# Reading an antibody interface on a bacterial multi-ubiquitin protein

The target is a multi-ubiquitin domain-containing protein from Bacteroidota, possibly just one domain of it.

Target sequence: MDTKSNKDEKNITFFIGKTKHETEKSTLTVKQILEDFAKVKTTEKSLALKEGNGHHEYADINESIDMKNGMHFVLFDKTPTTAS

The binder is an antibody Fv, a pair of heavy-chain and light-chain variable domains. Residues are numbered sequentially along each chain, rather than by an antibody scheme.

Starting design: VH: QVQLLESGGKLVKPGGSLRLSCAASGFTYNDYFDIWIRQAPGKGLEWISYIGSYENFKIYADSLMGRFTISRDNAKNSLYLQMNSLRTEDTAVYYCARYRFYLSLSSGRYEYEDHWGQGTLVTVSS VL: DIVMTQSPLSLPVTPGEPASISCRSSQSLLSDSGKYWLEWYLQKPGQSPQLLIYLASNRYSGVPDRFSGSGSGTDFTLKISRVEAEDAGVYYCMQDLAVDLTFGGGTKVEIK

This is the structural model for those sequences.
């Protein structure tokens, strides 16, 4: 399930919800995706990666993700028991 | 040389079903974004569905109301559109297309690689 | 959805004269990476669409230099410096900032 691309090429296109984002970095942390791209607070939103019919949810905001072209992320709310 | 070729368009009655195929040949890469776009007679272009390069994630235009399913078979280099509960407003030429976007290190420029098939006509009529 | 509005709807042009087509989006097409995700296509009679301009201003491979694109934010323009007979067809702008691609309504260029 590896993406095959030209070694002479750079740029990773990914999506958060319906919006396109790009990076030249091969890895990003969950925190970077949430804060730098989605512009949301890690205390309010969690990140998941769409995989076929399901999701891979990330519990650790410091986890590094190997970025692949065409990744689709979604945001979801954290549990409502925590106020700001 | 790369080519996309749609097939399967024909006359169908309202409420019927039809499967369109898009055969891809000559492509070296597997990170294209694959899409279906349609054009009703005398009208403009309308995007209808997308299947992504990562884990085959699929998205559909809201106007389809769950009636269409996109799929891809990488072993056969083919893209499919299953259309159910067809309506007269689904009459259109259906195009498959694929695109890539990348920074070419040899040219130093961003490139947008774009390929379209020739289209296949679907007519939905009593 | 991002709404794309083209003008004019129809553009009769004398061969050799310039043409200008406008496209306006309902929201900025600027991405985080500083790119405007706006493309121009030409659909000649009986053919599938062909890409002319990508990222607002870059000519696609094989496109003559009489075609140029410009603009930013929500306002974009396609210019043909000297229209030729082969340029007849319907021109579409398209945004691909969102995965839900949307097209302008088209501008029909006719050679008088």
């Amino acid at each position: 399930m590896d993406t095959k691309s030209n070694k002479d090429e750079k740029n990773i296109t990914f999506f958060i919800g319906k919006t396109k984002h790009e990076t030249e970095k091969s890895t990003l942390t969950v925190k970077q995706i949430l804060e730098d791209f989605a512009k949301v607070k890690t205390t309010e939103k969690s990140l998941a990666l769409k995989e076929g019919n399901g999701h891979h949810e990330y519990a650790d905001i410091n986890e590094s993700i190997d970025m692949k072209n065409g990744m689709h992320f979604v945001l979801f709310d954290k549990t409502p028991t925590t106020a700001s | 040389q790369v080519q996309l070729l749609e097939s399967g368009g024909k006359l169908v009655k309202p409420g019927g079903s039809l499967r369109l195929s898009c055969a891809a040949s000559g492509f070296t890469y597997n990170d294209y974004f694959d899409i279906w776009i349609r054009q009703a007679p005398g009208k403009g272009l309308e995007w209808i569905s997308y299947i992504g390069s990562y884990e085959n994630f699929k998205i559909y235009a809201d106007s389809l109301m769950g009636r269409f399913t996109i799929s891809r078979d990488n072993a056969k280099n083919s893209l499919y559109l299953q259309m159910n509960s067809l309506r007269t407003e689904d009459t259109a030429v259906y195009y498959c297309a694929r695109y890539r976007f990348y920074l070419s290190l040899s040219s130093g420029r961003y490139e947008y690689e774009d390929h379209w098939g020739q289209g296949t006509l679907v007519t939905v009529s009593s | 959805d991002i709404v794309m509005t083209q003008s004019p709807l129809s553009l009769p042009v004398t061969p050799g004269e310039p043409a200008s087509i406008s496209c306006r989006s309902s929201q900025s097409l600027l991405s985080d990476s500083g790119k405007y995700w706006l493309e121009w296509y030409l659909q000649k009679p009986g053919q599938s669409p062909q890409l002319l301009i990508y990222l607002a201003s870059n000519r696609y491979s094989g496109v003559p230099d009489r075609f140029s694109g410009s603009g930013s934010g929500t306002d974009f323009t396609l210019k043909i410096s000297r229209v030729e007979a082969e340029d007849a067809g319907v021109y579409y702008c398209m945004q691909d900032l969102a995965v839900d691609l949307t097209f302008g309504g088209g501008t029909k260029v006719e050679i008088k």

The site takes in a charged stretch of the target around D8 to K10, strand residues including F15, K20, E22, K50 and H72, and loops around K18 and K68 to M71. Every structure and binding outcome here is computed, not measured. Each step makes one change to the best design so far and is compared with it.

## The heavy-chain loops

Does heavy-chain S104F compromise recognition of the target? Yes, recognition is predicted to suffer. The serine in CDR-H3 only grazes target D8, while phenylalanine lies against D8 and K10. However, heavy-chain R100 now sits close to the like-charged target K10, and heavy-chain Y29 loses touch with target S5 and N6. The ring may shift the pose unfavorably, so the serine stays.

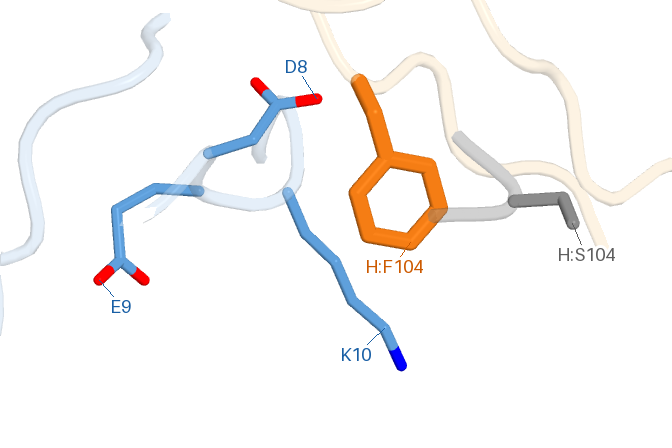
Heavy-chain S104F beside target D8, E9 and K10, with the old binder laid onto the new pose, the old side chain gray, the new one orange and the target's residues blue. Each close-up shows one of several predicted models, with close polar atoms joined by dashes; the text follows the consensus of the predictions, so the two can differ.

Suppose heavy-chain Y54L were introduced. What would happen to binding? It would probably weaken. This CDR-H2 tyrosine covers target L49, K68, G70 and M71, whereas leucine keeps only K68. Nearby, heavy-chain Y50 loses its hydrogen bond to target H72. The patch seems to need the reach of a broad ring, and the change is dropped.

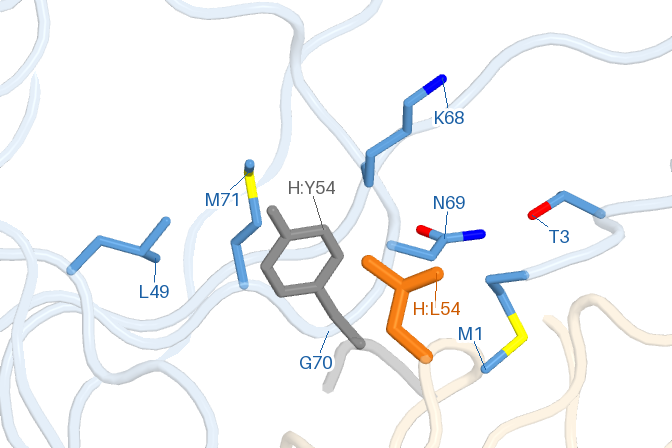
Heavy-chain Y54L, with target residues including L49, K68, G70 and M71.

Is heavy-chain F33V beneficial, detrimental or neutral? Detrimental, according to the prediction. The phenylalanine in CDR-H1 rests on target T13, F15, N69 and G70, spanning a strand and a loop. Valine makes no lasting contact with the target. It is also hydrophobic, but is probably too short to fill this space, and F33 remains.

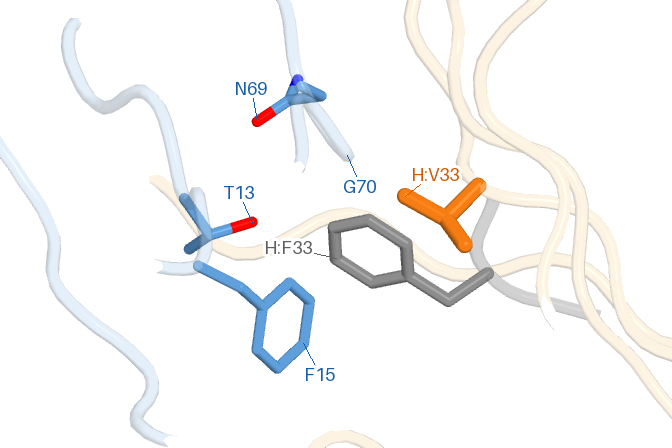
Heavy-chain F33V near target T13, F15, N69 and G70.

## Around target N11, K18 and E22

Does heavy-chain F101Y compromise recognition? No, predicted recognition is essentially unaffected. The phenylalanine in CDR-H3 touches target N11 and E22, and tyrosine keeps only N11. A hydroxyl might seem suited to these polar neighbors, but it finds no hydrogen bond with them. The change is not kept.

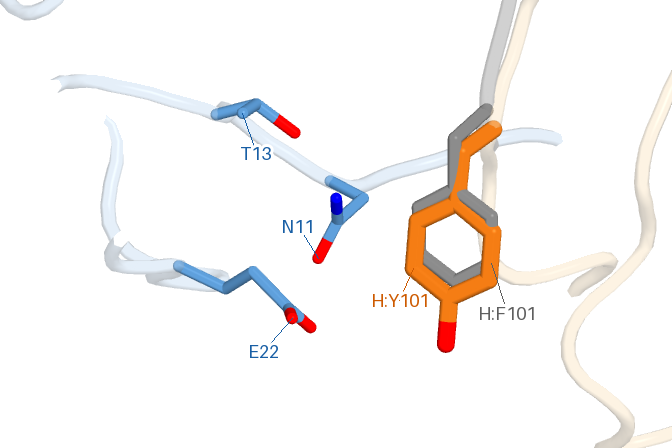
Heavy-chain F101Y beside target N11, T13 and E22.

What would light-chain D100E do to binding? Probably very little. The aspartate in CDR-L3 forms a salt bridge with target K18. Glutamate, one carbon longer, still leans on the lysine but loses the bridge. That particular pairing appears dispensable, though with nothing gained the aspartate stays.

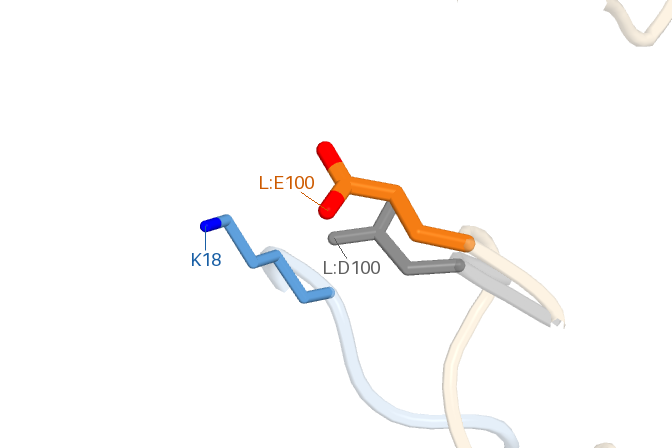
Light-chain D100E next to target K18.

Does heavy-chain F101T count as helpful, harmful or neutral? It is predicted to be neutral. Where phenylalanine presses against target N11 and E22, threonine merely brushes them and T13. Heavy-chain Y29 also lets go of target N6. Since both tyrosine and threonine are tolerated, the ring at 101 probably contributes little. The best design so far is unchanged.

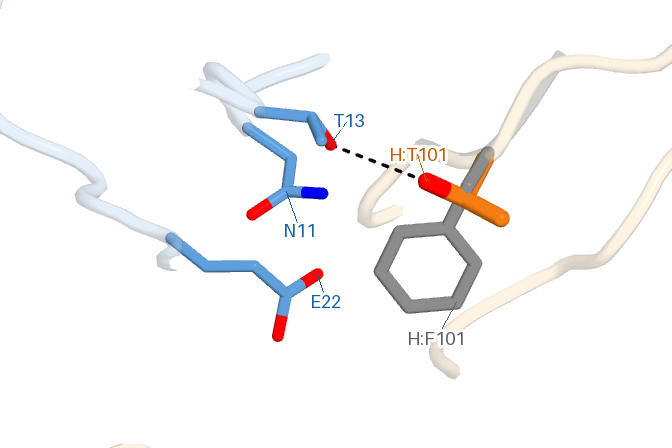
Heavy-chain F101T among target N11, T13 and E22.

## CDR-H2 and CDR-H3

Is recognition compromised by heavy-chain Y54I? Yes, it is expected to weaken. Isoleucine holds none of the tyrosine's contacts with target L49, K68, G70 and M71. As with leucine, heavy-chain Y50 parts from target H72, and heavy-chain F57 from target K50. The shared pattern suggests that the tyrosine both covers its own patch and positions its neighbors. It stays in place.

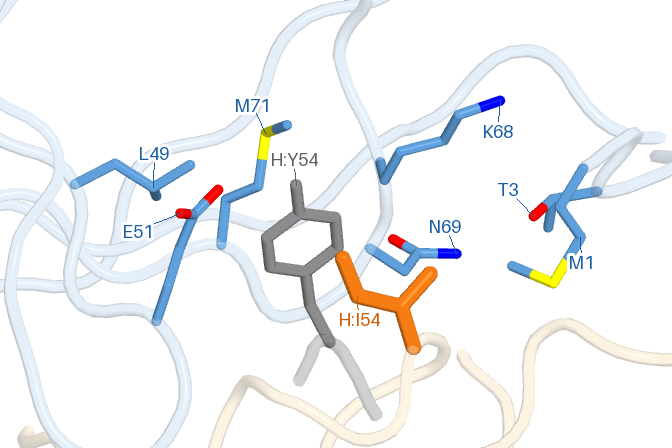
Heavy-chain Y54I, with target residues including L49, K68, N69 and M71.

Suppose heavy-chain L103 becomes phenylalanine. How would binding respond to L103F? Little change is expected. Leucine touches target E24, while phenylalanine lies against K10 instead. Both make the same backbone-to-backbone hydrogen bond with K10, which needs no particular side chain. Heavy-chain Y29 picks up a hydrogen bond to target E9 without evident benefit, and leucine is retained.

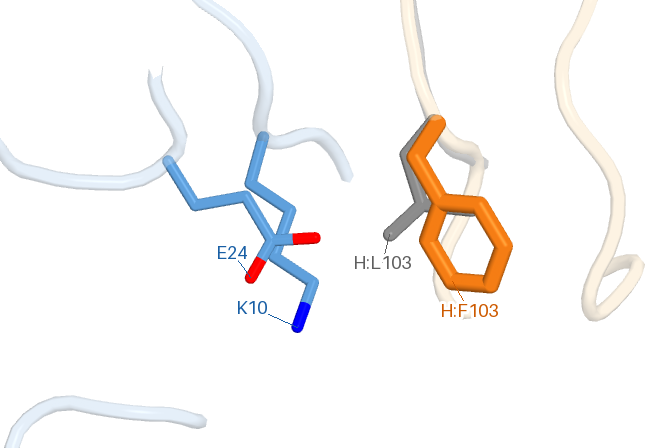
Heavy-chain L103F with target K10 and E24.

Is heavy-chain F57Y a gain, a loss or neither? A predicted gain. Both rings sit against target K50 and H72, and the only other difference is that heavy-chain N30 leaves target T3. A hydroxyl may suit these polar neighbors, but no new hydrogen bond appears, so the contacts do not explain the improvement. The design with Y57 becomes the best so far.

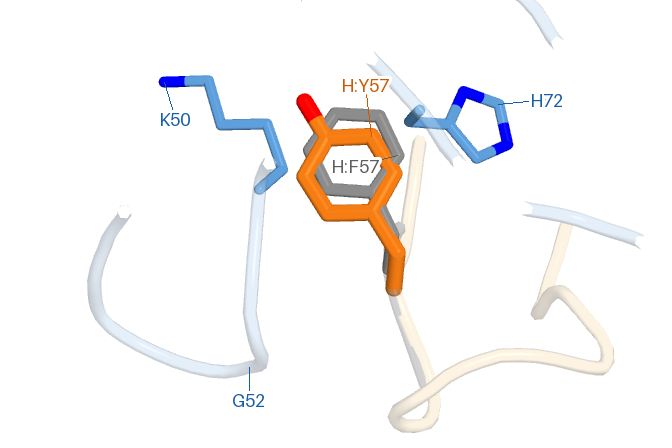
Heavy-chain F57Y beside target K50, G52 and H72.

Does heavy-chain Y102D compromise recognition? No, it is modelled as about the same. Tyrosine rests on target E9, while aspartate only skims K10 and N11. The salt bridge from heavy-chain R100 to E9 disappears, as does the backbone bond from heavy-chain L103 to K10. Light-chain D32 gains a hydrogen bond to the backbone of target E22. This part of CDR-H3 looks forgiving, but the change is not adopted.

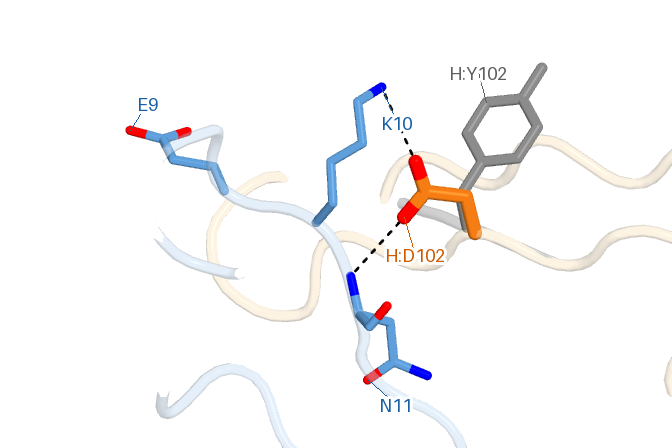
Heavy-chain Y102D near target E9, K10 and N11.

If heavy-chain E55P were introduced, what would become of binding? It would likely weaken sharply. In the best design so far, this glutamate touches target E51, and proline has no stable contact. Heavy-chain Y50 loses its hydrogen bond to target H72 and heavy-chain Y54 slips off target G70, although new contacts form nearby.

A contact between like charges is unlikely to be worth so much. More plausibly, proline, which restricts the backbone and lacks an amide hydrogen, distorts CDR-H2. The glutamate stays.

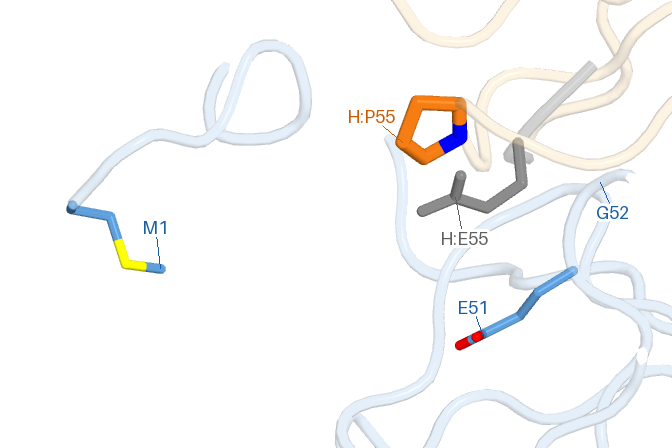
Heavy-chain E55P with target M1, E51 and G52.

Would you call heavy-chain L105D beneficial, detrimental or neutral? The prediction is neutral. Leucine lies along target D8, E9 and K10 and makes a backbone hydrogen bond with D8. Aspartate has only a glancing contact with K10, and heavy-chain R100, Y102 and L103 lose interactions too. That so much can go suggests this charged stretch adds little to the predicted affinity. Leucine is kept.

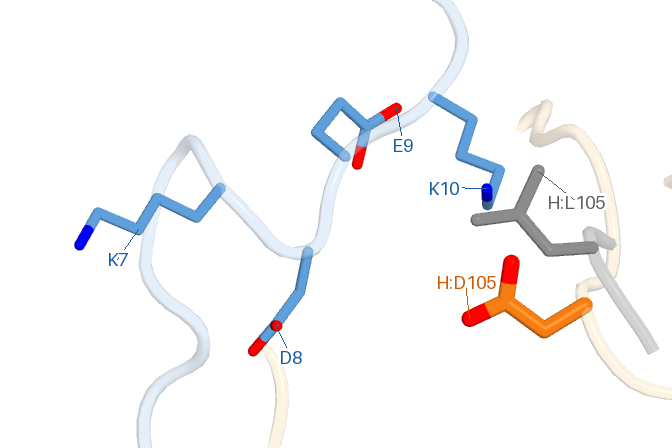
Heavy-chain L105D alongside target K7, D8, E9 and K10.

## The light-chain loops

Does light-chain A98Q compromise recognition? No, recognition is predicted to improve. The alanine in CDR-L3 hardly reaches target K18, but glutamine settles against it. Light-chain D1, in the framework, also gains a salt bridge to that lysine. A longer, neutral polar side chain plausibly suits lysine's long stem and charged tip, though the gain could come from either contact. Q98 joins heavy-chain Y57 in the best design so far.

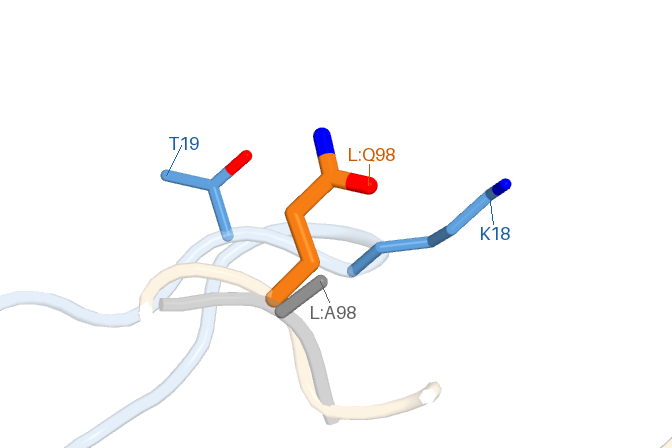
Light-chain A98Q beside target K18 and T19.

Suppose light-chain W37Q were made. What would binding do? It would probably weaken. The tryptophan in CDR-L1 lies across target K20 and E22 and hydrogen-bonds to E22. Glutamine offers just a hydrogen bond to K20. Target E22 also loses its hydrogen bond with light-chain S33 and its salt bridge with light-chain K35. The broad ring seems to organize this polar cluster, and it is retained.

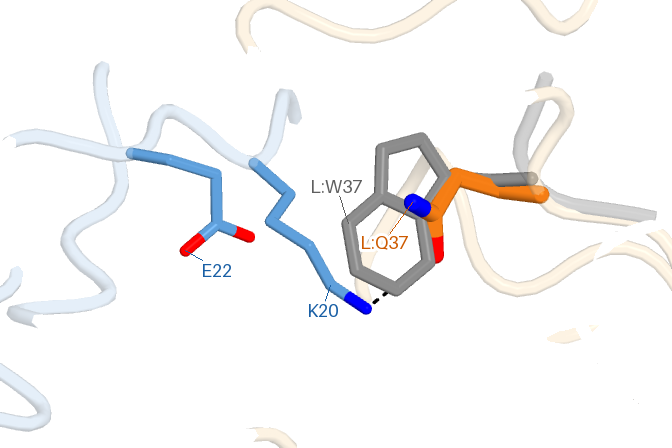
Light-chain W37Q with target K20 and E22.

Is light-chain V99L helpful, harmful or neutral? Neutral, as modelled. The valine in CDR-L3 touches target F15 and forms a backbone hydrogen bond with K18. Leucine preserves both and adds contact with K18 and H72. The wider reach brings no clear predicted advantage, so valine stays.

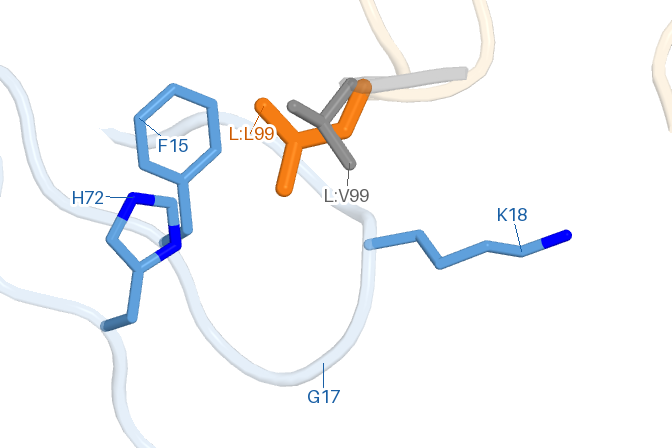
Light-chain V99L near target F15, G17, K18 and H72.

## What this target wants

The best design overall carries heavy-chain F57Y and light-chain A98Q. It is predicted to bind far better than the starting design, and its interface is modelled with confidence.

Final design: VH: QVQLLESGGKLVKPGGSLRLSCAASGFTYNDYFDIWIRQAPGKGLEWISYIGSYENYKIYADSLMGRFTISRDNAKNSLYLQMNSLRTEDTAVYYCARYRFYLSLSSGRYEYEDHWGQGTLVTVSS VL: DIVMTQSPLSLPVTPGEPASISCRSSQSLLSDSGKYWLEWYLQKPGQSPQLLIYLASNRYSGVPDRFSGSGSGTDFTLKISRVEAEDAGVYYCMQDLQVDLTFGGGTKVEIK

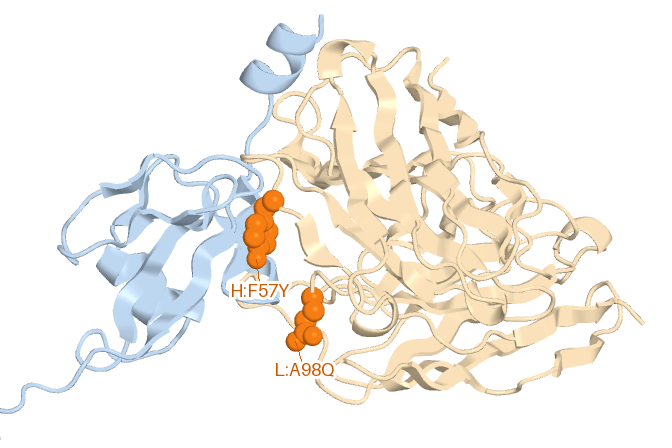
The whole final complex, with the target pale blue, the binder pale orange and the side chains that differ from the start shown as orange spheres.

The predictions favor large aromatic side chains at the positions that appear to carry the interface. Heavy-chain F33 covers target T13 and G70, heavy-chain Y54 spans L49 and the K68 to M71 loop, and light-chain W37 lies across K20 and E22. Every smaller replacement tried at these positions lowers predicted binding.

They also favor tyrosine over phenylalanine at heavy-chain 57, against target K50 and H72, and glutamine over alanine at light-chain 98, against target K18. Heavy-chain 101, 102, 103 and 105 and light-chain 99 and 100 tolerate the alternatives tried, whether contacts are added or lost.

The predictions argue against a bulky ring at heavy-chain 104 and, most strongly, against proline at heavy-chain 55. Keep the aromatic anchors, preserve the shape of CDR-H2, and give target K18 a polar partner long enough to reach it.